# An antibody Fv against a chromophore lyase homolog

The target is a chromophore lyase CpcS/CpeS homolog from Gracilariaceae.

Target sequence: MTYKNILDKLVGKWIHQRTSYFIHNQQIDYHQEEIKLKQIDNIYISTKDNNSLYQYELSNKINNQKIYYIFSKQEESEFGKLHKITNDEIKYYRFTIHTHNCIKIESVRENISYNEYIYLINNRFKITISILKRGQKYLATSFISEIKIFN

Starting Fv, numbered sequentially along each chain: VH: QVQLVQSGAEVKKPGASVKVSCKASGYTFTDYTINWMRQAPGQGLEWMGWIFAVVGFTTYADKFQGRVTFTLDTSISTAYMELSRLRSDDTAVYYCARQPPGEDALTYALDIWGQGTLVTVSS VL: DVVMTQSPLSLPVTLGQPASISCRSSQSLVNIELENLLHWYLQKPGQSPQLLIYLASNRFSGVPDRFSGSGSGTDFTLKISRVEAEDVGVYYCMQRLQSPYTFGQGTKLEIK

The two are predicted to dock like this:
Amino acid sequence: MTYKNILDKLVGKWIHQRTSYFIHNQQIDYHQEEIKLKQIDNIYISTKDNNSLYQYELSNKINNQKIYYIFSKQEESEFGKLHKITNDEIKYYRFTIHTHNCIKIESVRENISYNEYIYLINNRFKITISILKRGQKYLATSFISEIKIFN
Amino acid sequence: QVQLVQSGAEVKKPGASVKVSCKASGYTFTDYTINWMRQAPGQGLEWMGWIFAVVGFTTYADKFQGRVTFTLDTSISTAYMELSRLRSDDTAVYYCARQPPGEDALTYALDIWGQGTLVTVSS
Amino acid sequence: DVVMTQSPLSLPVTLGQPASISCRSSQSLVNIELENLLHWYLQKPGQSPQLLIYLASNRFSGVPDRFSGSGSGTDFTLKISRVEAEDVGVYYCMQRLQSPYTFGQGTKLEIK
């Protein structure tokens, strides 16, 4: 079955391994956890534009904290807006579907820039690379590998 | 001109409910988050929660969970706060304030506040 | 909950003299982007609060340059270089790092 929307390839249960390097203080952080990303549709509020909403809930197995991802784009477009919603904040990003297997997520605010690339290597394996900068100074980088548990 | 205009003062009895409106003008309502605060007479400010206008996501401070509901009517750019089972210690001025979108340098701040709505709860 | 503590709570100041208000948080307010999520508001008599300083040190549009903010982590200061009559009111610090968002108790500035 062919996915109609590349974003739906993010759905599933994944073994998530993340290494983060905080360059300012030279700290390395490593986490391994089981996560679940599922599509949801019960948070939609009608907007006046013609954008389609692609809504996802991310949860982990351990602590029930939830993150909501709301992608908004015109149906034929390869770019759009992303809202990442937690109990503490709402983050705004632009996303671009670079290729049929790569999603770029970016944010720029004053001299803070964030760039993230999600590579869908195959149906069971994806890699995410992220870079956080202030001006020309690197603040943090992350490498994430995710292996799908169930199909 | 960017502004938030709130509904007028209300007098309520204990056990009743109150619904305060907050009408936005001069900006794109759905790009911003609306926060609600209150201030009891002679007291400081207390954050009650926020609602994200794009999708209606709400967060309530634990103290108000179960008694407060935030809603929106995006067709008239209006946010609502409803507080139920009112007690005398709910007497306060209630404020709405907008929070800019995440790409804005001000995204963590409350840059525009409504004029406030006095709710008096008395027996 | 993050507790925000202001001092002094009452600040009588002679017109034209400097004023300084302290705000301390029970935990660091630094986010991953190394921003201090601490804001200052002024509530003039009979008015709603207005934003003065965001992210510890940035003046909001239209705020006079006699207002300045400083500090990082847990200790923050708002300074007024020369107090004017229009500066009378209650000053609040607010943390925005962690829900529930919390305010300091307020500092009432008065001209003596």

Every structure and binding outcome here is a computed prediction, with no measurement behind it.

## CDR-L1 and target R109

The first candidate is light E35Q, replacing a glutamate that forms a salt bridge with target R109. Here is the call: predicted binding is down. Glutamine only grazes target R109 and R134. It is nearly the same size as glutamate, so the missing negative charge is the likely cause. The starting design remains the current lead.

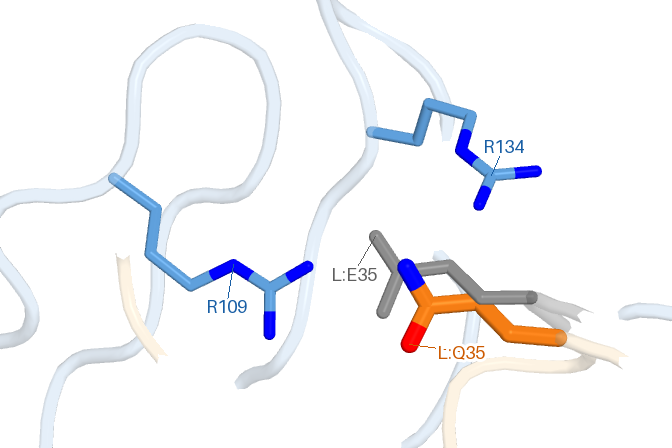
Light E35Q beside target R109 and R134, with the old side chain gray, the new one orange and target residues blue. Dashes in these pictures mark polar contacts in a single prediction; the text goes by what most predictions agree on, which may be fewer bonds.

## CDR-H2 and CDR-L3 around target H83 and D88

Heavy V54F replaces a valine that hardly reaches target I45 and H83. Here is what it does to this binder: it raises predicted affinity. Phenylalanine packs against target L53 and H83, probably covering surface that valine is too short to bury. This candidate becomes the current lead.

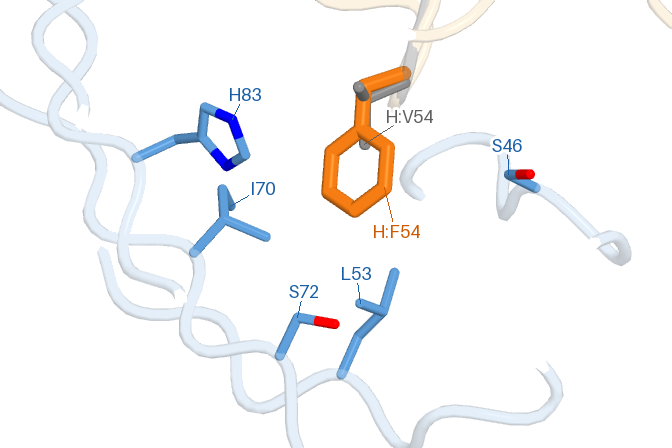
Heavy V54F with target S46, L53, I70, S72 and H83.

Light L97I alters a leucine in marginal contact with target D88. With it, the binder is predicted to rank alongside the current lead. Isoleucine makes equally little contact, which may explain the tie, although a backbone hydrogen bond between heavy V55 and target Y44 disappears. The substitution is not kept.

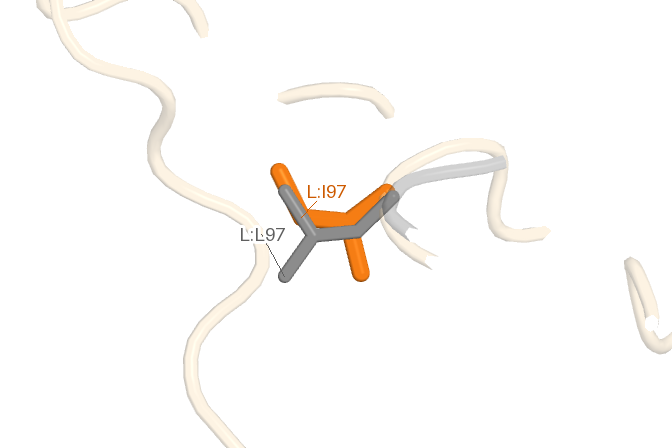
Light L97I, with no target residue near enough to draw.

Here heavy F52Y and light R96Y are examined together. Heavy F52 rests against target H83, I85 and I90, while light R96 only brushes target D88 in the current lead. Predicted binding is diminished, and neither is kept. Heavy Y52 retains the packing and adds a hydrogen bond to target H83, but light Y96 makes no lasting contact, and light S99 loses its backbone hydrogen bond to target D88. Either substitution could be responsible.

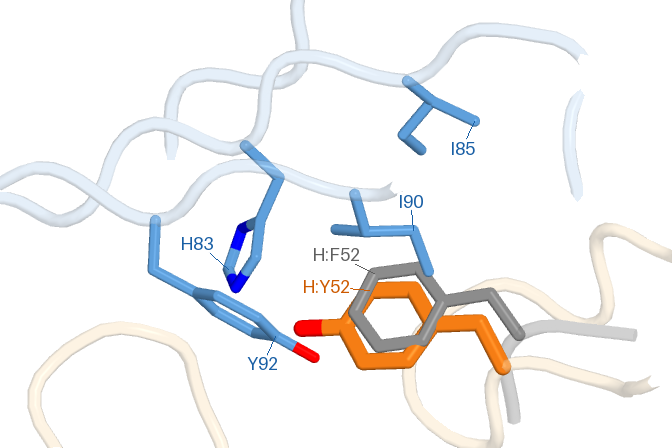
Heavy F52Y with target H83, I85, I90 and Y92.

Heavy F52L changes the same phenylalanine, this time with heavy V55Y. That valine packs against target I43 and I70 and shares a backbone hydrogen bond with target Y44. The predicted binding outlook is negative, and the pair is dropped. Leucine retains only target I90. Tyrosine contacts target I70 and hydrogen-bonds to target H83, but the backbone bond is gone and heavy F54 loses its packing on that histidine. The added bulk may unsettle the loop.

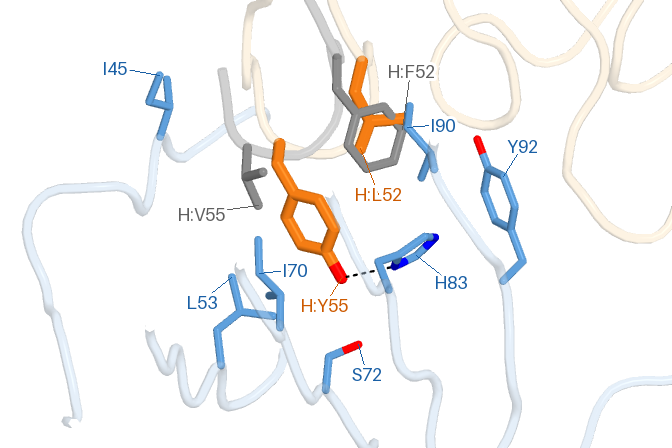
Heavy V55Y and F52L with target I45, L53, I70, H83 and I90.

Light Q98N shortens a glutamine that just reaches target D88. Applied to this binder, it yields predicted binding equivalent to that of the current lead. Asparagine is another neutral amide with the same faint contact, so apparently little changes. It is not carried forward.

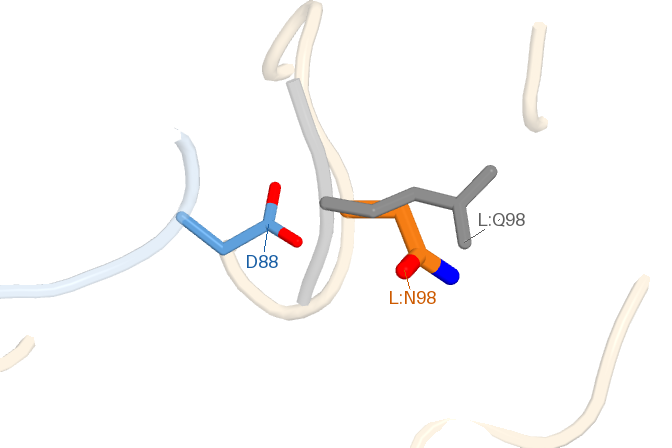
Light Q98N beside target D88.

Light Q98N now accompanies heavy F52W, which enlarges the ring lying against target H83, I85 and I90. Here is the call for the pair: predicted binding is down, so the current lead stands. Tryptophan keeps those partners, but heavy F54 loses its packing on target H83, and heavy T59 its packing on target N87. Since light Q98N alone is neutral, tryptophan is the likely cause, perhaps by crowding its neighbors.

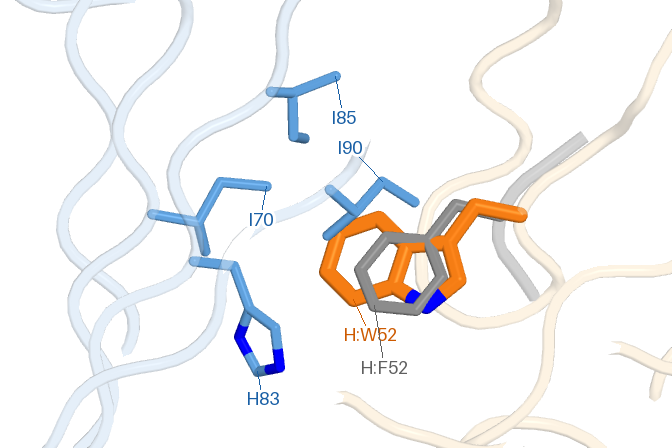
Heavy F52W with target I70, H83, I85 and I90.

Heavy F52E puts a charge in that same position, while light S99G replaces a serine that touches target N87 and makes a backbone hydrogen bond to target D88. Here is what they do: they lower predicted affinity sharply, and both are discarded. Glutamate packs only against target I90, glycine loses the hydrogen bond, and heavy T74 parts from target Y44. A carboxylate beside isoleucines and a more flexible CDR-L3 could both be costly.

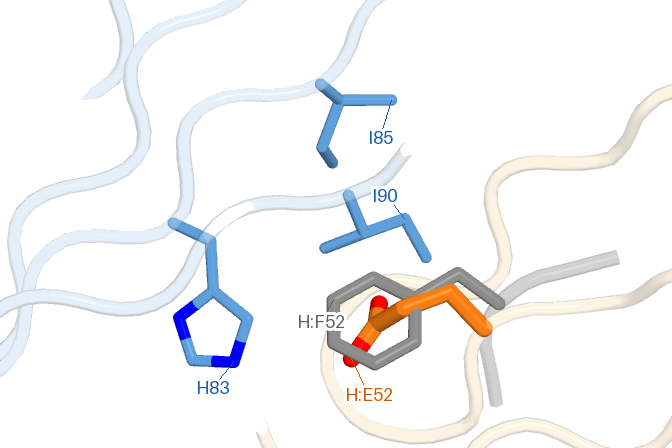
Heavy F52E with target H83, I85 and I90.

## CDR-H3 and the surface around target K91

Heavy F52W, at the ring facing target H83, I85 and I90, is next combined with heavy Y108G, which replaces a tyrosine hydrogen-bonded to target K91. With these, the binder is predicted to rank far below the current lead, and neither is kept. The complex cannot be modelled reliably, so no contacts explain the result. Losing the tyrosine plausibly adds to the cost of the tryptophan.

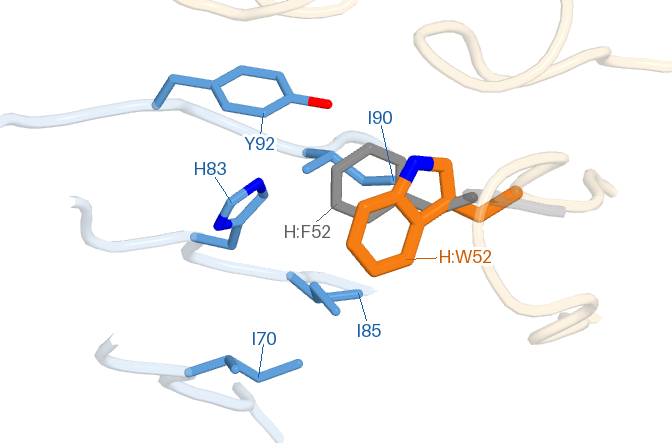
Heavy F52W with target I70, H83, I85, I90 and Y92.

Here heavy G102S and light Q98K are examined. The glycine only skims target I90, Y92 and R109, as the glutamine does target D88. Predicted binding is enhanced, and the pair joins the current lead. Serine packs against target K91 and hydrogen-bonds to the backbone of target Y92, while its own backbone bonds to target R109. Lysine hardly contacts target D88 in this model, though their charges are complementary. Either substitution could supply the gain.

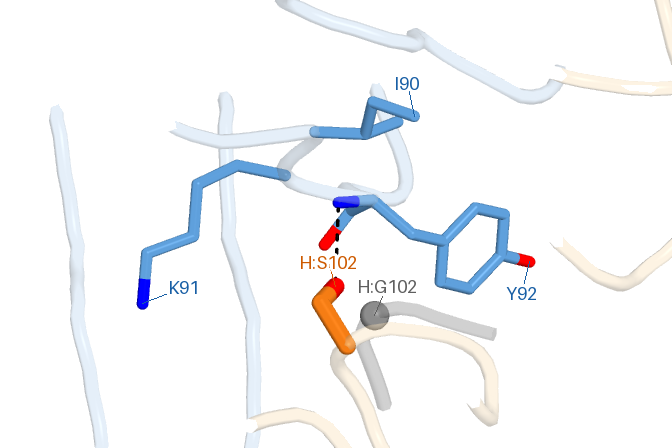
Heavy G102S with target I90, K91 and Y92.

Heavy S102R replaces that hydrogen-bonding serine, and light L97N replaces the leucine grazing target D88. The predicted outlook for binding is negative, so both are set aside. Arginine still packs against target K91 but brings a positive charge close to target R109, and asparagine has no stable contact. Heavy Y108 and light E33 also lose their polar links to target K91. Repulsion is a plausible cause, though it is not isolated.

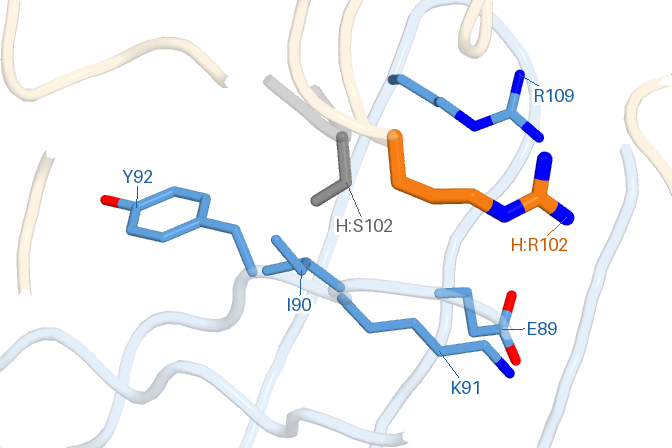
Heavy S102R with target E89, I90, K91, Y92 and R109.

Heavy S102F alone changes the serine contacting target K91, Y92 and R109. Applied here, it yields a binder predicted to match the current lead. The ring packs against the same residues and the backbone bond to target R109 survives, but the bond to target Y92 is lost. Heavy Y108 also loses its hydrogen bond to target K91, and light E33 its salt bridge to target R109. Added packing seems to offset lost polar contacts, and serine stays.

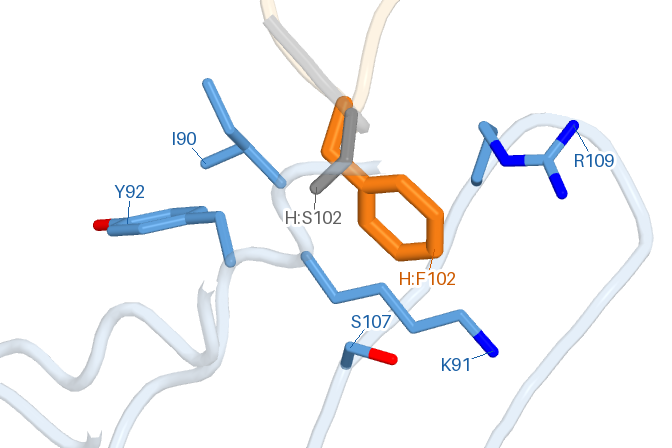
Heavy S102F with target I90, K91, Y92, S107 and R109.

## CDR-H2 and the target's isoleucines

Heavy V55W replaces a valine that now packs against target I43, I45 and I70 and pairs its backbone with that of target Y44. Here is the call: computed binding is down, and valine is retained. Tryptophan reaches target Y44, S46, L53, I70 and H83, hydrogen-bonding to the histidine. However, the backbone bond disappears and heavy F52 lets go of target I85. As with tyrosine here, a large ring seems to gain contacts at the expense of the loop's fit.

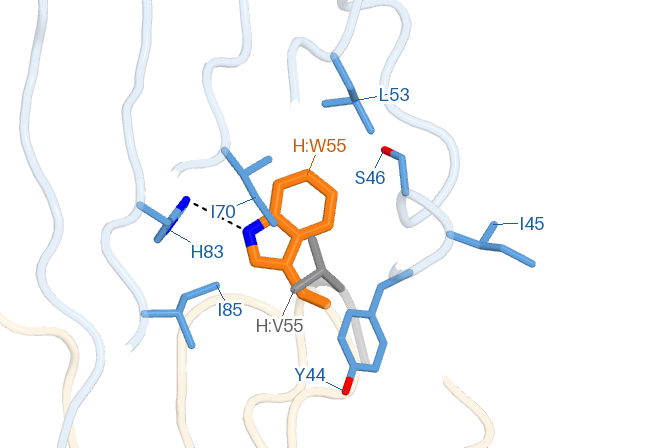
Heavy V55W with target Y44, S46, L53, I70, H83 and I85.

Heavy F52V removes the ring against target H83, I85 and I90, while light Y101I removes a tyrosine hydrogen-bonded to the backbone of target D88. Here is what they do: they leave predicted affinity about unchanged, and neither is adopted. Valine keeps only target I90, and isoleucine makes no persistent contact. New packing by heavy W50 on target D88 and E89, and by heavy F54 on target S72, may compensate. A ring at heavy 52 thus appears dispensable in this setting.

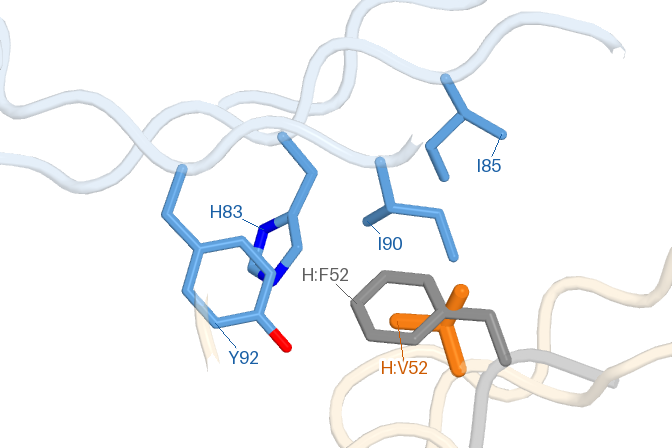
Heavy F52V with target H83, I85, I90 and Y92.

## CDR-H3 and the light-chain loops

Heavy Y108F removes the hydroxyl bonded to target K91, and light E35R reverses the charge paired with target R109. With both, the binder is expected to rank below the current lead, which stays in place. Phenylalanine packs against target R109 without the hydrogen bond, while arginine loses the salt bridge and sits near the positive target R134. Together with light E35Q, this suggests a preference for an acid at light 35, although the missing hydroxyl may contribute.

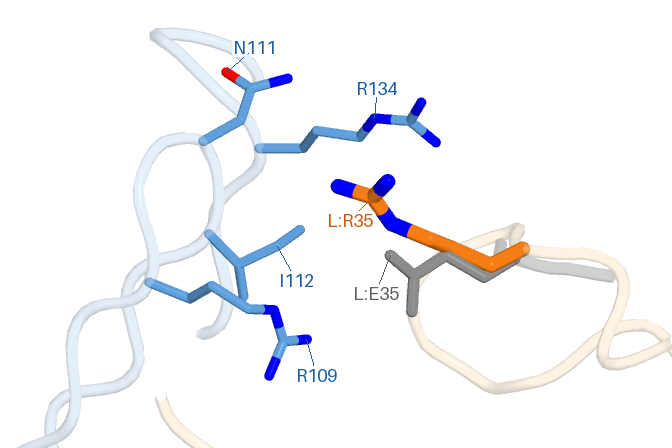
Light E35R with target R109, N111, I112 and R134.

Here heavy S102G and A105S are examined. The outgoing serine contacts target K91, Y92 and R109, and the alanine lies against target E110. Predicted binding is essentially unaffected, and the pair is not kept. Glycine gives up the serine's hydrogen bonds, while heavy S105 gains one to target E110. Either these effects cancel, or heavy S102 matters little and light Q98K accounts for more of their joint gain.

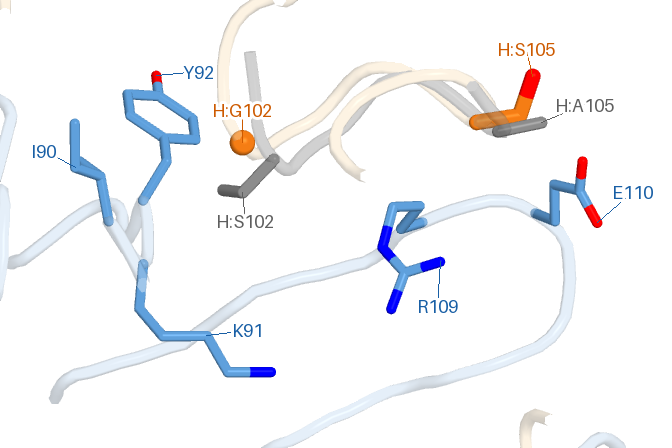
Heavy S102G and A105S with target I90, K91, Y92, R109 and E110.

Heavy P101V replaces a proline with no consistent target contact, and light Y101H replaces the tyrosine bonded to the backbone of target D88. The predicted binding outlook is positive, and both enter the current lead. Valine packs against target I90, and histidine preserves the hydrogen bond. Heavy W50 gains packing on target D88 and E89, and heavy F54 on target L53, although heavy T33 releases target I90 and heavy S102 releases target K91 and Y92. Better nonpolar packing may explain the gain, but neither substitution is tested alone.

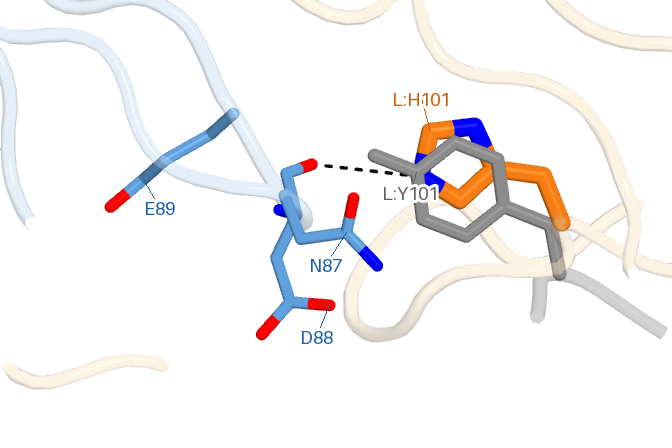
Light Y101H with target N87, D88 and E89.

## The interface as a whole

The best design carries heavy V54F, P101V and G102S with light Q98K and Y101H. Its interface is modelled with confidence, and its predicted binding is far better than that of the starting Fv.

Final sequence: VH: QVQLVQSGAEVKKPGASVKVSCKASGYTFTDYTINWMRQAPGQGLEWMGWIFAFVGFTTYADKFQGRVTFTLDTSISTAYMELSRLRSDDTAVYYCARQPVSEDALTYALDIWGQGTLVTVSS VL: DVVMTQSPLSLPVTLGQPASISCRSSQSLVNIELENLLHWYLQKPGQSPQLLIYLASNRFSGVPDRFSGSGSGTDFTLKISRVEAEDVGVYYCMQRLKSPHTFGQGTKLEIK

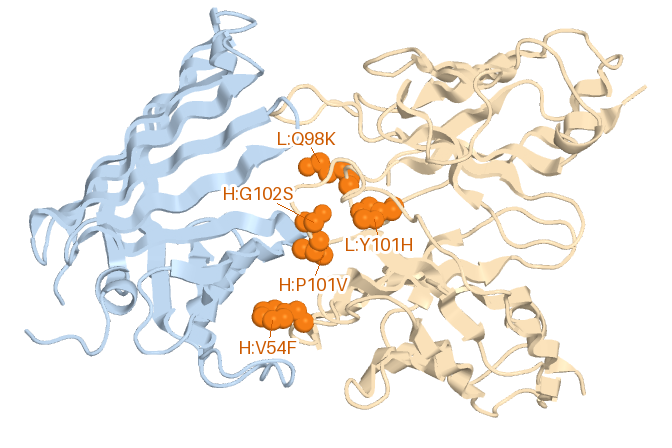
The final complex, with the target pale blue, the binder pale orange and side chains that differ from the start as orange spheres.

The predictions favor nonpolar heavy-chain side chains over the target's L53, H83, I85 and I90. Phenylalanine at heavy 54 has the clearest individual support, while heavy W50, F52, F57 and V101 complete the packing. Heavy 55 favors compact valine over a large ring. At heavy 52, phenylalanine is never bettered and valine is tolerated in one pairing, whereas candidates with tyrosine, leucine, tryptophan or glutamate fall behind.

The target's basic patch favors acids: light E33 pairs with target K91 and R109, light E35 with target R109, and heavy E103 with target R94, though only light 35 is varied. Heavy Y108 adds a hydrogen bond to target K91. Target D88 takes a salt bridge from light K98 in the final model, along with hydrogen bonds from light S99 and H101. Heavy 102 appears to accept uncharged residues of very different sizes.

The predictions argue against neutralizing light 35, placing positive charge near target R109 or R134, and enlarging heavy 52 or 55 merely to add contacts. Glycine at heavy 108 or light 99 also warrants caution, since each appears in a pair with a large predicted loss.